# Antibody Fv variants against a Snodgrassella Cro/Cl family regulator

The target was a Cro/Cl family transcriptional regulator from Snodgrassella.

Target sequence: MELKSYLSQERGRSTNMARALNTSPGFITMIANGRKAVPPQKAVAIEQYTNGLVTRKDLRPLDYAKFWPELAD

Starting Fv, numbered sequentially along each chain: VH: EVQLVQSGAEVKKPGSSVKVSCKASGYTFNVYPLSWVRQAPGQGLEWMGEIVIRFGFTYYAQKFQGRVTITADESTSTAYMELSSLRSEDTAVYYCARVFLSPGATLDYWGQGTLVTVSS VL: NFMLTQPHSVSESPGKTVTISCTRSSGSIGSSFVQWYQQRPGSAPTTVIYRNTNRPSGVPDRFSGSIDSSSNSASLTISGLKTEDEADYYCQSRDYSKRVFVFGGGTKLTVL

In silico complex, binder last:
Amino acid sequence: MELKSYLSQERGRSTNMARALNTSPGFITMIANGRKAVPPQKAVAIEQYTNGLVTRKDLRPLDYAKFWPELAD
Amino acid sequence: EVQLVQSGAEVKKPGSSVKVSCKASGYTFNVYPLSWVRQAPGQGLEWMGEIVIRFGFTYYAQKFQGRVTITADESTSTAYMELSSLRSEDTAVYYCARVFLSPGATLDYWGQGTLVTVSS
Amino acid sequence: NFMLTQPHSVSESPGKTVTISCTRSSGSIGSSFVQWYQQRPGSAPTTVIYRNTNRPSGVPDRFSGSIDSSSNSASLTISGLKTEDEADYYCQSRDYSKRVFVFGGGTKLTVL
């Protein structure tokens, strides 16, 4: 699932995720809208926070296999 | 090499509690959630719950809600499952398993299992 | 939660093909990925199929997984059956709305 889609399903998700990740809601909005790259460590954290609904592959679709070879098929 | 090594077998009386440990090695402990799954003699696999170690989030099967507590200690790379108010029906092999989230939520590595016998 | 229903047992002769079904009770089978585990007596389960159709490294290509939307089921197919394939097999999926894992009841495969 795309991060933007996940955040739109319920009010306050962006704020709650930002708090859990020690970052700002503004940063979460920028990465959800594709305006900022998702750092690899944040991609792992978002995947865990969302219980796998938003994956590292969803967040870094072009280069996830470089960072996480175990995800490459 | 990824390994999950569990504590030894236990014999318990009804009404008591058991706490099973699961020591992880060969990977970064907080990157993967851990699940607990049990299997009564001659029966199927039953999911009990999981911990998302990075955030301390726990999720429990409704059947075990209120009786099960799952914790983790990052300093020792060890997860724990405590089941309280034990009954004879809780006699089972208890497994910990690593959750591979991306994608498909696979239990990709399993501990050796811990036999808990509850006898009256 | 939805349930995953498997046949209690299946049997077939060495060299033949067997298919083990996993039927989802509510919601679409395609709404989440299906995994398959093999469990031999006295051992922990091991993954034989993940994400509906993928084999982990070391699993023979005679193991295959599939999804059938019309019957709302997943299937594990084992061709060229060997006596070492005699085991219990479990399907597993995830209910993301409840954040839980769901296992099928398990299928005992006998190779005669």
């Amino acid at each position: 699932m795309e991060l933007k889609s996940y955040l739109s399903q319920e009010r306050g998700r962006s704020t709650n995720m930002a708090r859990a990740l020690n970052t700002s809601p503004g940063f979460i909005t920028m990465i959800a809208n594709g305006r900022k790259a998702v750092p690899p460590q944040k991609a792992v954290a978002i995947e865990q926070y969302t219980n796998g609904l938003v994956t590292r592959k969803d967040l870094r679709p072009l280069d996830y296999a470089k960072f996480w070879p175990e995800l490459a098929d | 090499e990824v390994q999950l090594v569990q504590s030894g077998a236990e014999v318990k009386k009804p009404g008591s509690s058991v706490k099973v440990s699961c020591k992880a090695s060969g990977y970064t402990f907080n990157v993967y959630p851990l699940s607990w799954v049990r299997q009564a003699p001659g029966q199927g696999l039953e999911w009990m719950g999981e911990i998302v170690i990075r955030f301390g989030f726990t999720y429990y099967a409704q059947k075990f809600q209120g009786r099960v507590t799952i914790t983790a200690d990052e300093s020792t790379s060890t997860a724990y499952m405590e089941l309280s108010s034990l009954r004879s029906e809780d006699t089972a092999v208890y497994y910990c398993a690593r959750v591979f989230l991306s994608p498909g939520a696979t239990l990709d590595y399993w501990g050796q299992g811990t036999l808990v016998t509850v006898s009256s | 939660n939805f349930m995953l229903t498997q046949p209690h047992s299946v049997s077939e002769s060495p060299g033949k093909t067997v298919t083990i079904s996993c039927t989802r009770s509510s919601g679409s089978i395609g709404s989440s990925f299906v995994q398959w585990y093999q469990q031999r007596p006295g051992s922990a389960p091991t993954t034989v199929i993940y994400r509906n159709t993928n084999r982990p490294s070391g699993v023979p290509d005679r193991f295959s997984g599939s999804i059938d939307s019309s019957s709302n089921s997943a299937s594990l197919t084992i061709s060229g059956l060997k006596t070492e394939d005699e085991a219990d097999y479990y399907c597993q999926s995830r209910d993301y709305s409840k954040r839980v894992f769901v296992f099928g009841g398990g299928t005992k495969l006998t190779v005669l």

All structures and binding effects here were computed, and confirming them would take experiments.

## 1. Heavy Arg54 to Leu

Changing heavy Arg54 to Leu in CDR-H2 was predicted to improve binding, and this candidate became the current lead. Both side chains lay against target Ala45 and Gln48, so a compact hydrophobic group may have suited that helical surface better than a long, charged one. Elsewhere, heavy Val31 gained contact with target Val44 and heavy Tyr32 formed a hydrogen bond to target Glu70, while light Arg51 lost its salt bridge to target Asp73.

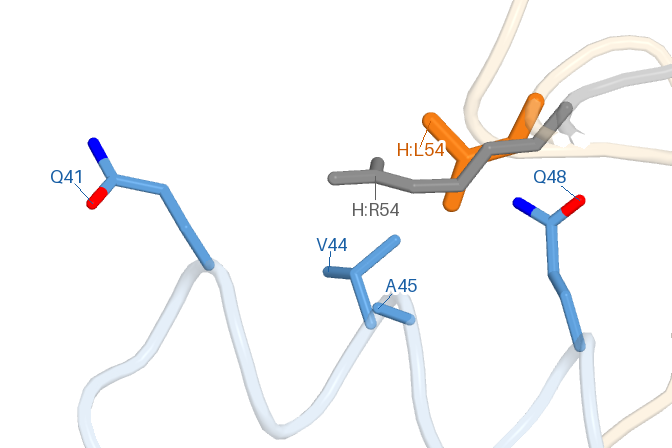
Heavy Arg54 (gray) to Leu (orange), with target Gln41, Val44, Ala45 and Gln48 in blue. Dashes in these pictures mark polar contacts in a single prediction; a bond that most other predictions lack is treated as absent in the text.

## 2. Heavy Phe57 to Trp

Heavy Phe57 to Trp, also in CDR-H2, was predicted to be advantageous and was carried forward. The old and new rings both rested on target Tyr49. With the partner unchanged, a plausible explanation was that the broader indole covered the tyrosine more fully.

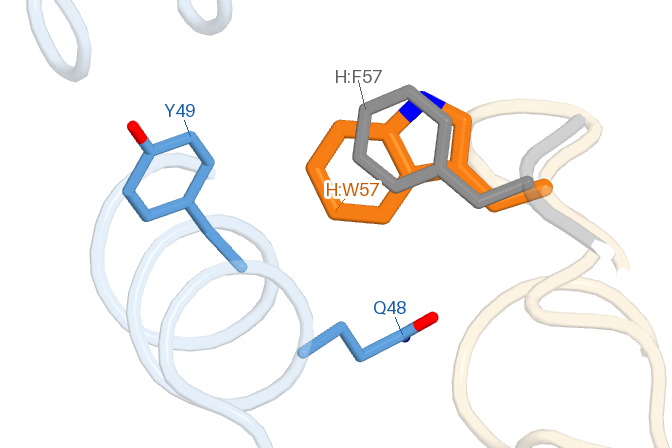
Heavy Phe57 to Trp beside target Gln48 and Tyr49.

## 3. Light Arg99 to Met

In CDR-L3, light Arg99 to Met was predicted to weaken binding and was dropped. Arginine had donated hydrogen bonds to the backbone of target Gln48 and Tyr49 while leaning on target Asn51. Methionine, with no side-chain donor, kept only the Asn51 contact. Light Arg94 and Tyr96 also lost their hydrogen bonds to that asparagine, and its new contact with heavy Leu101 apparently did not compensate.

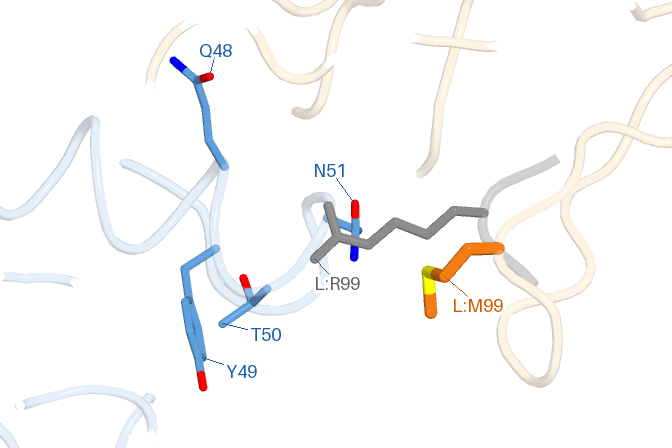
Light Arg99 to Met, with target Gln48, Tyr49, Thr50 and Asn51.

## 4. Heavy Tyr32 to Trp

The candidate carrying heavy Tyr32 to Trp in CDR-H1 was inferior by the score, so the current lead stood. A hydrogen bond to target Glu70 gave way to simple packing against the same residue. The bulky, mostly nonpolar indole may have been a poor neighbour for the carboxylate.

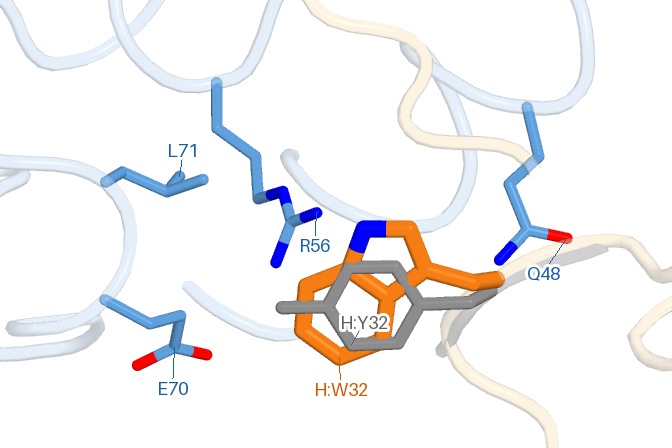
Heavy Tyr32 to Trp, with target Gln48, Arg56, Glu70 and Leu71.

## 5. Light Arg99 to Phe

Light Arg99 to Phe was predicted to be severely damaging, and arginine stayed. The ring still met target Asn51 but could not hydrogen-bond to the backbone of target Gln48 and Tyr49. Target Asn51 gained contact with heavy Leu101 and lost its backbone hydrogen bond with light Tyr96. Aromatic bulk seemed no substitute for arginine's polar end.

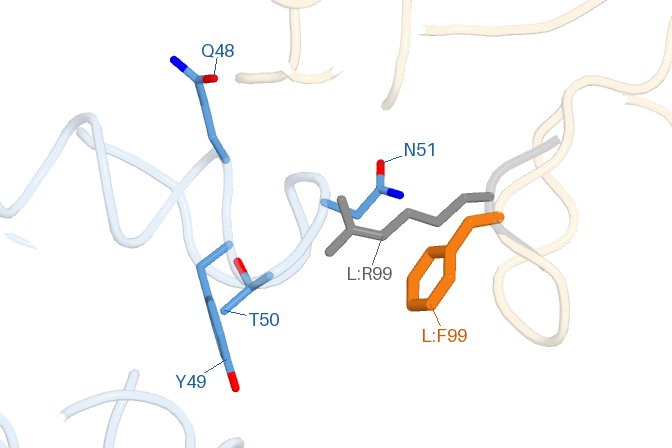
Light Arg99 to Phe alongside target Gln48 through Asn51.

## 6. Heavy Tyr32 to Leu

Editing heavy Tyr32 to Leu was predicted to impair binding and left the current lead in place. Leucine gave up the hydrogen bond to target Glu70 and only grazed target Glu47, Gln48 and Arg56. The cost may have come from placing a greasy side chain among polar groups with little packing in return.

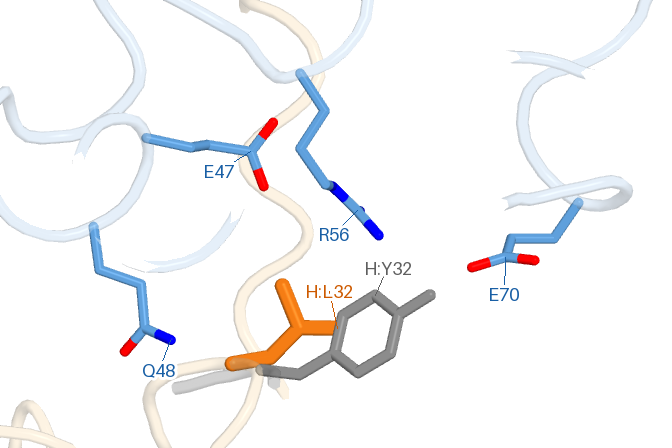
Heavy Tyr32 to Leu, with target Glu47, Gln48, Arg56 and Glu70.

## 7. Heavy Leu54 to Arg

Heavy Leu54 to Arg, which restored the starting residue, was predicted to be deleterious, so leucine was retained. Either residue contacted target Ala45 and Gln48, and this time no contacts changed elsewhere. That suggested the preference for leucine was local, perhaps because it covered the helix without partly burying a charge.

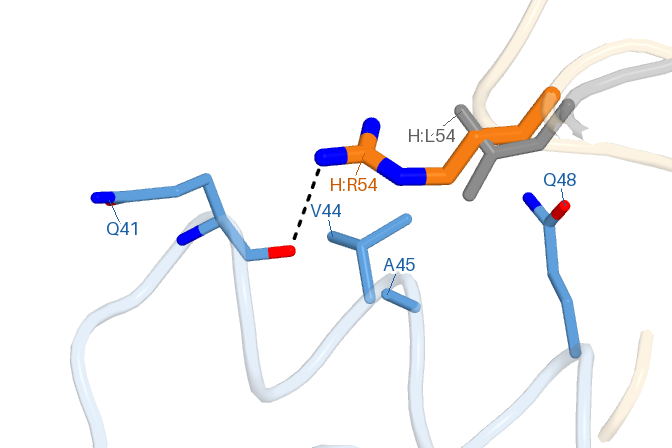
Heavy Leu54 to Arg near target Gln41, Val44, Ala45 and Gln48.

## 8. Heavy Trp57 to Tyr

With heavy Trp57 to Tyr, the candidate was inferior by the score and was set aside. Tyrosine still sat against target Tyr49, but the backbone hydrogen bond between light Tyr96 and target Asn51 disappeared. Both smaller aromatics had now trailed tryptophan, consistent with ring area mattering here.

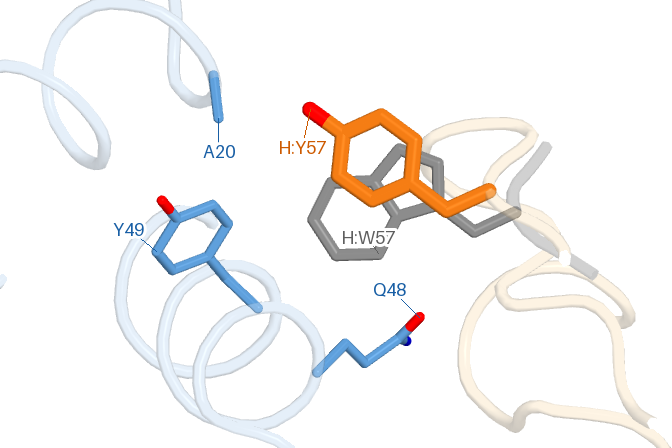
Heavy Trp57 to Tyr, with target Ala20, Gln48 and Tyr49.

## 9. Light Arg99 to Ser

Changing light Arg99 to Ser was predicted to weaken binding greatly, and the edit was discarded. Serine made no hydrogen bonds to the backbone of target Gln48 and Tyr49 and scarcely reached target Asn51, which again lost its bond with light Tyr96. Polarity was apparently of little use without arginine's length.

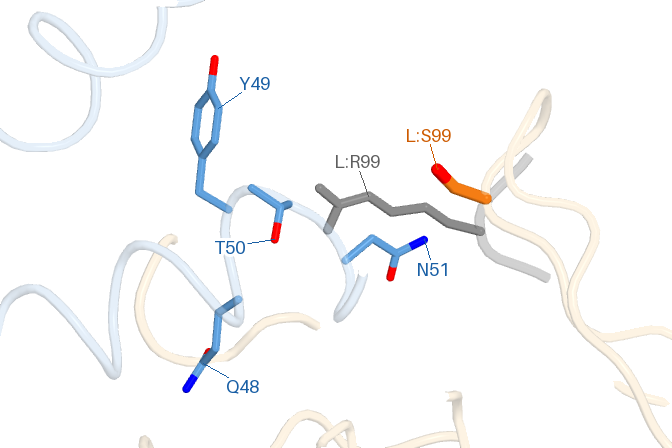
Light Arg99 to Ser, shown with target Gln48, Tyr49 and Asn51.

## 10. Light Arg94 to Tyr

Light Arg94 to Tyr in CDR-L3 was predicted to impair binding and was not kept. Tyrosine preserved a hydrogen bond to target Asn51 and added packing against it, as did heavy Leu101. However, light Tyr96 lost its backbone hydrogen bond with that residue. The ring may have crowded the asparagine, trading a useful polar interaction for less useful contact.

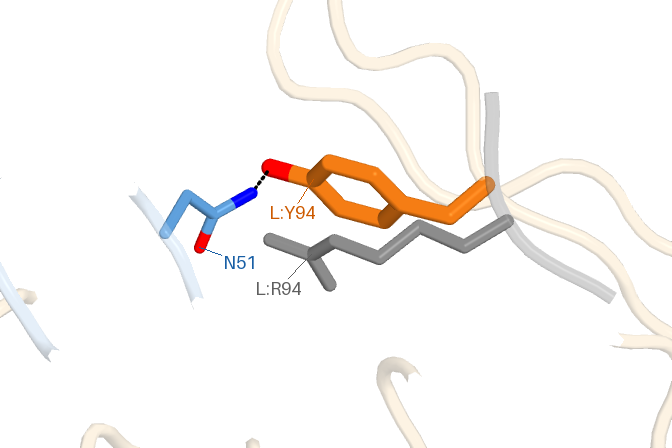
Light Arg94 to Tyr next to target Asn51.

## 11. Heavy Val31 to Tyr

In CDR-H1, heavy Val31 to Tyr was predicted to strengthen binding, and it joined the current lead. Like valine, tyrosine contacted target Val44 and made a backbone hydrogen bond with target Gln48. The larger side chain may have covered more surface, although the unchanged contacts did not explain the gain.

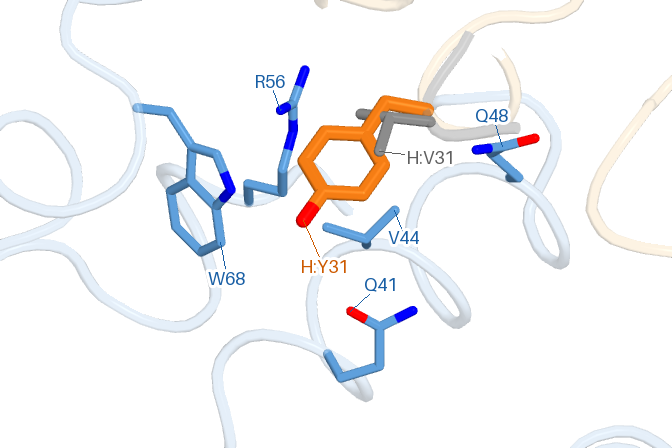
Heavy Val31 to Tyr, with target Gln41, Val44, Gln48, Arg56 and Trp68.

## 12. Light Arg99 to Val

Light Arg99 to Val was predicted to be damaging, leaving the current lead unchanged. Valine stayed against target Asn51, but light Arg94 and Tyr96 lost their hydrogen bonds to it. As with methionine, phenylalanine and serine, the bonds to the backbone of target Gln48 and Tyr49 also vanished, making their loss a likely common cause.

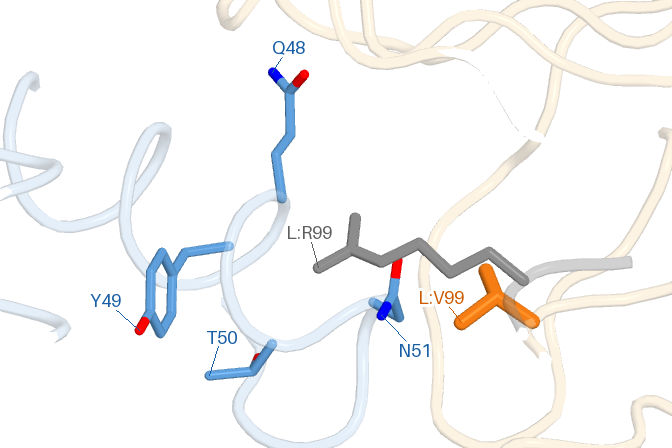
Light Arg99 to Val beside target Gln48 through Asn51.

## 13. Heavy Tyr32 to Ser

Heavy Tyr32 to Ser was predicted to be roughly neutral, and the current lead kept tyrosine. Serine lost the hydrogen bond to target Glu70 and only brushed target Gln48, which also lost contact with heavy Val52. The Glu70 bond therefore looked dispensable. Tryptophan and leucine had more probably suffered from their nonpolar bulk than from losing that bond.

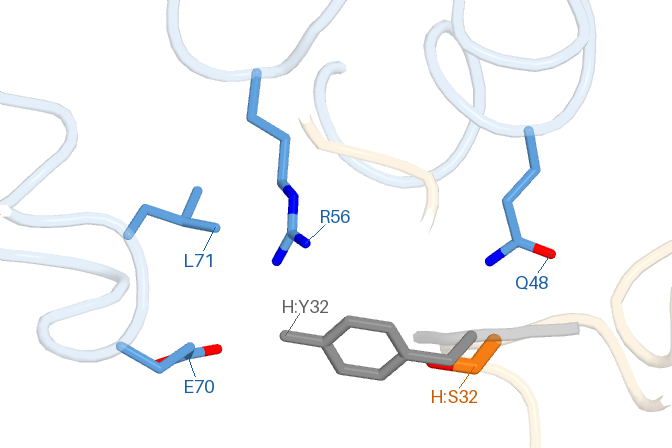
Heavy Tyr32 to Ser, with target Gln48, Arg56, Glu70 and Leu71.

## 14. Heavy Pro103 to Arg

The CDR-H3 edit heavy Pro103 to Arg was predicted to be beneficial and was adopted. Proline had rested on target Thr55, whereas arginine formed a salt bridge with Asp73, the last residue of the target sequence. Light Tyr96 also gained packing against target Asn51. Charge pairing was the simplest explanation, though removing proline's backbone constraint could have contributed.

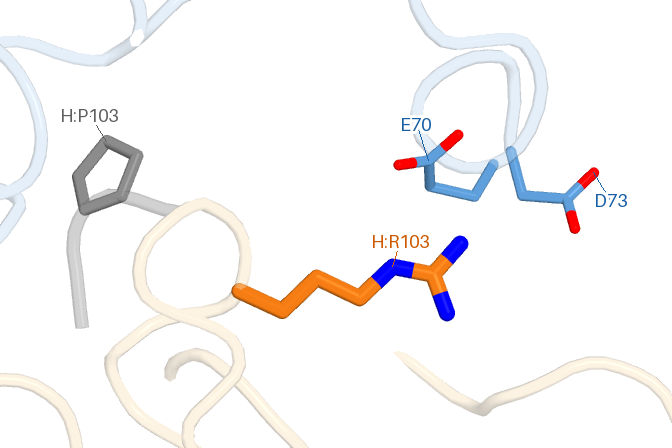
Heavy Pro103 to Arg near target Glu70 and Asp73, with the old binder superimposed on the new pose.

## 15. Heavy Leu101 to Tyr

Changing heavy Leu101 to Tyr in CDR-H3 was predicted to be deleterious, so leucine remained. Tyrosine kept leucine's contacts with target Glu47, Gln48 and Gly52 and added target Asn51. These contacts did not account for the decline, but a rigid ring might have fitted less comfortably where the target helix turned into a loop.

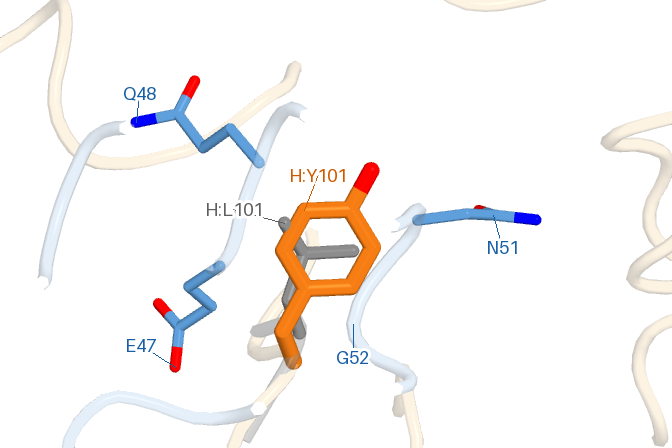
Heavy Leu101 to Tyr, with target Glu47, Gln48, Asn51 and Gly52.

## 16. Light Arg94 to Val

Light Arg94 to Val was predicted to be tolerated, about level with the current lead, and was not carried forward. Valine lost the hydrogen bond to target Asn51 and made only glancing contact with it. That bond thus seemed to contribute little, supporting the idea that tyrosine had disturbed its surroundings at this position.

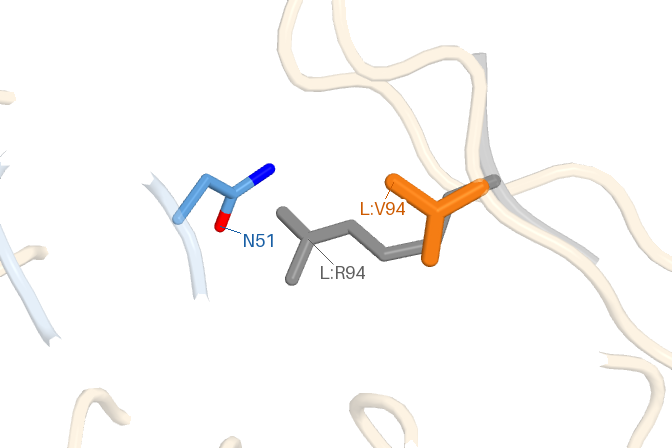
Light Arg94 to Val, shown with target Asn51.

## 17. Heavy Pro33 to His

Heavy Pro33 to His in CDR-H1 was predicted to weaken binding and was rejected. Proline had hardly met target Gln48, whereas histidine settled against it and heavy Val52 lost its own contact there. Light Arg94 gained a hydrogen bond to the backbone of target Asn51, while light Tyr96 stopped packing against that residue. Histidine may have displaced better contacts than it supplied.

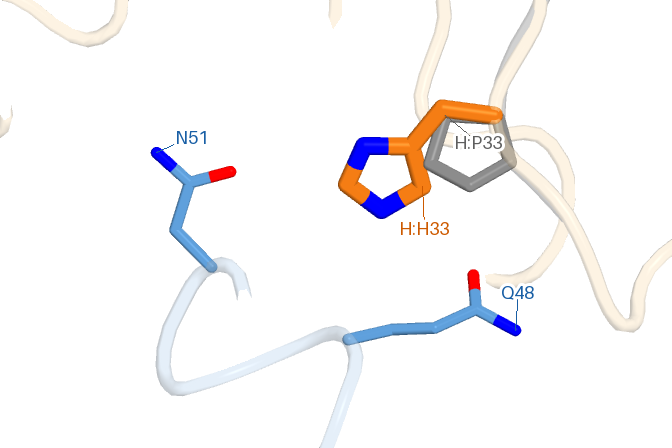
Heavy Pro33 to His, with target Gln48 and Asn51.

## The final design and what the predictions favored

Candidate 14 was the best overall and far superior to the start by the score. It combined heavy Val31 to Tyr, Arg54 to Leu, Phe57 to Trp and Pro103 to Arg with an unchanged light chain, and its interface was predicted with confidence.

Final Fv: VH: EVQLVQSGAEVKKPGSSVKVSCKASGYTFNYYPLSWVRQAPGQGLEWMGEIVILFGWTYYAQKFQGRVTITADESTSTAYMELSSLRSEDTAVYYCARVFLSRGATLDYWGQGTLVTVSS VL: NFMLTQPHSVSESPGKTVTISCTRSSGSIGSSFVQWYQQRPGSAPTTVIYRNTNRPSGVPDRFSGSIDSSSNSASLTISGLKTEDEADYYCQSRDYSKRVFVFGGGTKLTVL

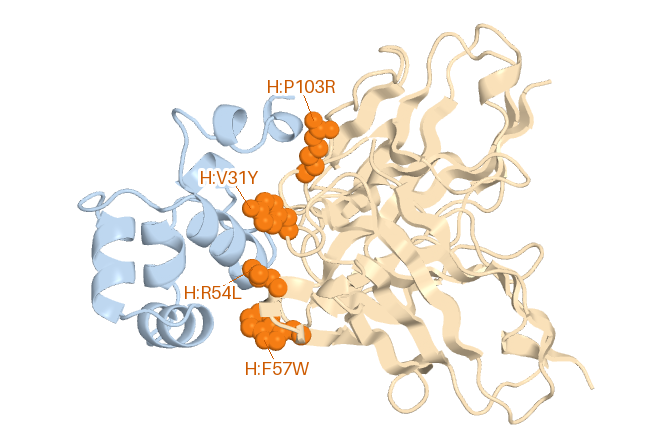
The whole final complex, with the target pale blue, the binder pale orange and side chains that differ from the start as orange spheres.

The predictions favored hydrophobic and aromatic cover over the target helix from Val44 to Tyr49. That meant leucine at heavy 54 against target Ala45 and Gln48, tryptophan at heavy 57 on target Tyr49, and tyrosine at heavy 31, which met target Val44 and Trp68 in the final model. At heavy 101, leucine was preferred to tyrosine.

Other contacts were never tested by an edit. Heavy Phe55 lay against target Leu21, Ala45, Gln48 and Tyr49, heavy Phe100 against target Glu70 and Leu71, and light Tyr96 against target Asn51 and Leu53. Heavy Asn30 and Val52 engaged target Gln48, and heavy Ser102 hydrogen-bonded to target Glu47.

Arginine was favored at heavy 103, opposite target Asp73, and at light 99, where it could donate hydrogen bonds to the target backbone around Tyr49. The side-chain hydrogen bonds of heavy Tyr32 and light Arg94 appeared optional, since serine and valine, respectively, were tolerated.

The predictions argued against short or nonpolar residues at light 99, leucine or tryptophan at heavy 32, arginine at heavy 54 and smaller aromatics at heavy 57. They also disfavored the aromatic rings tried at heavy 33, heavy 101 and light 94, even though each added contact with target Gln48 or Asn51.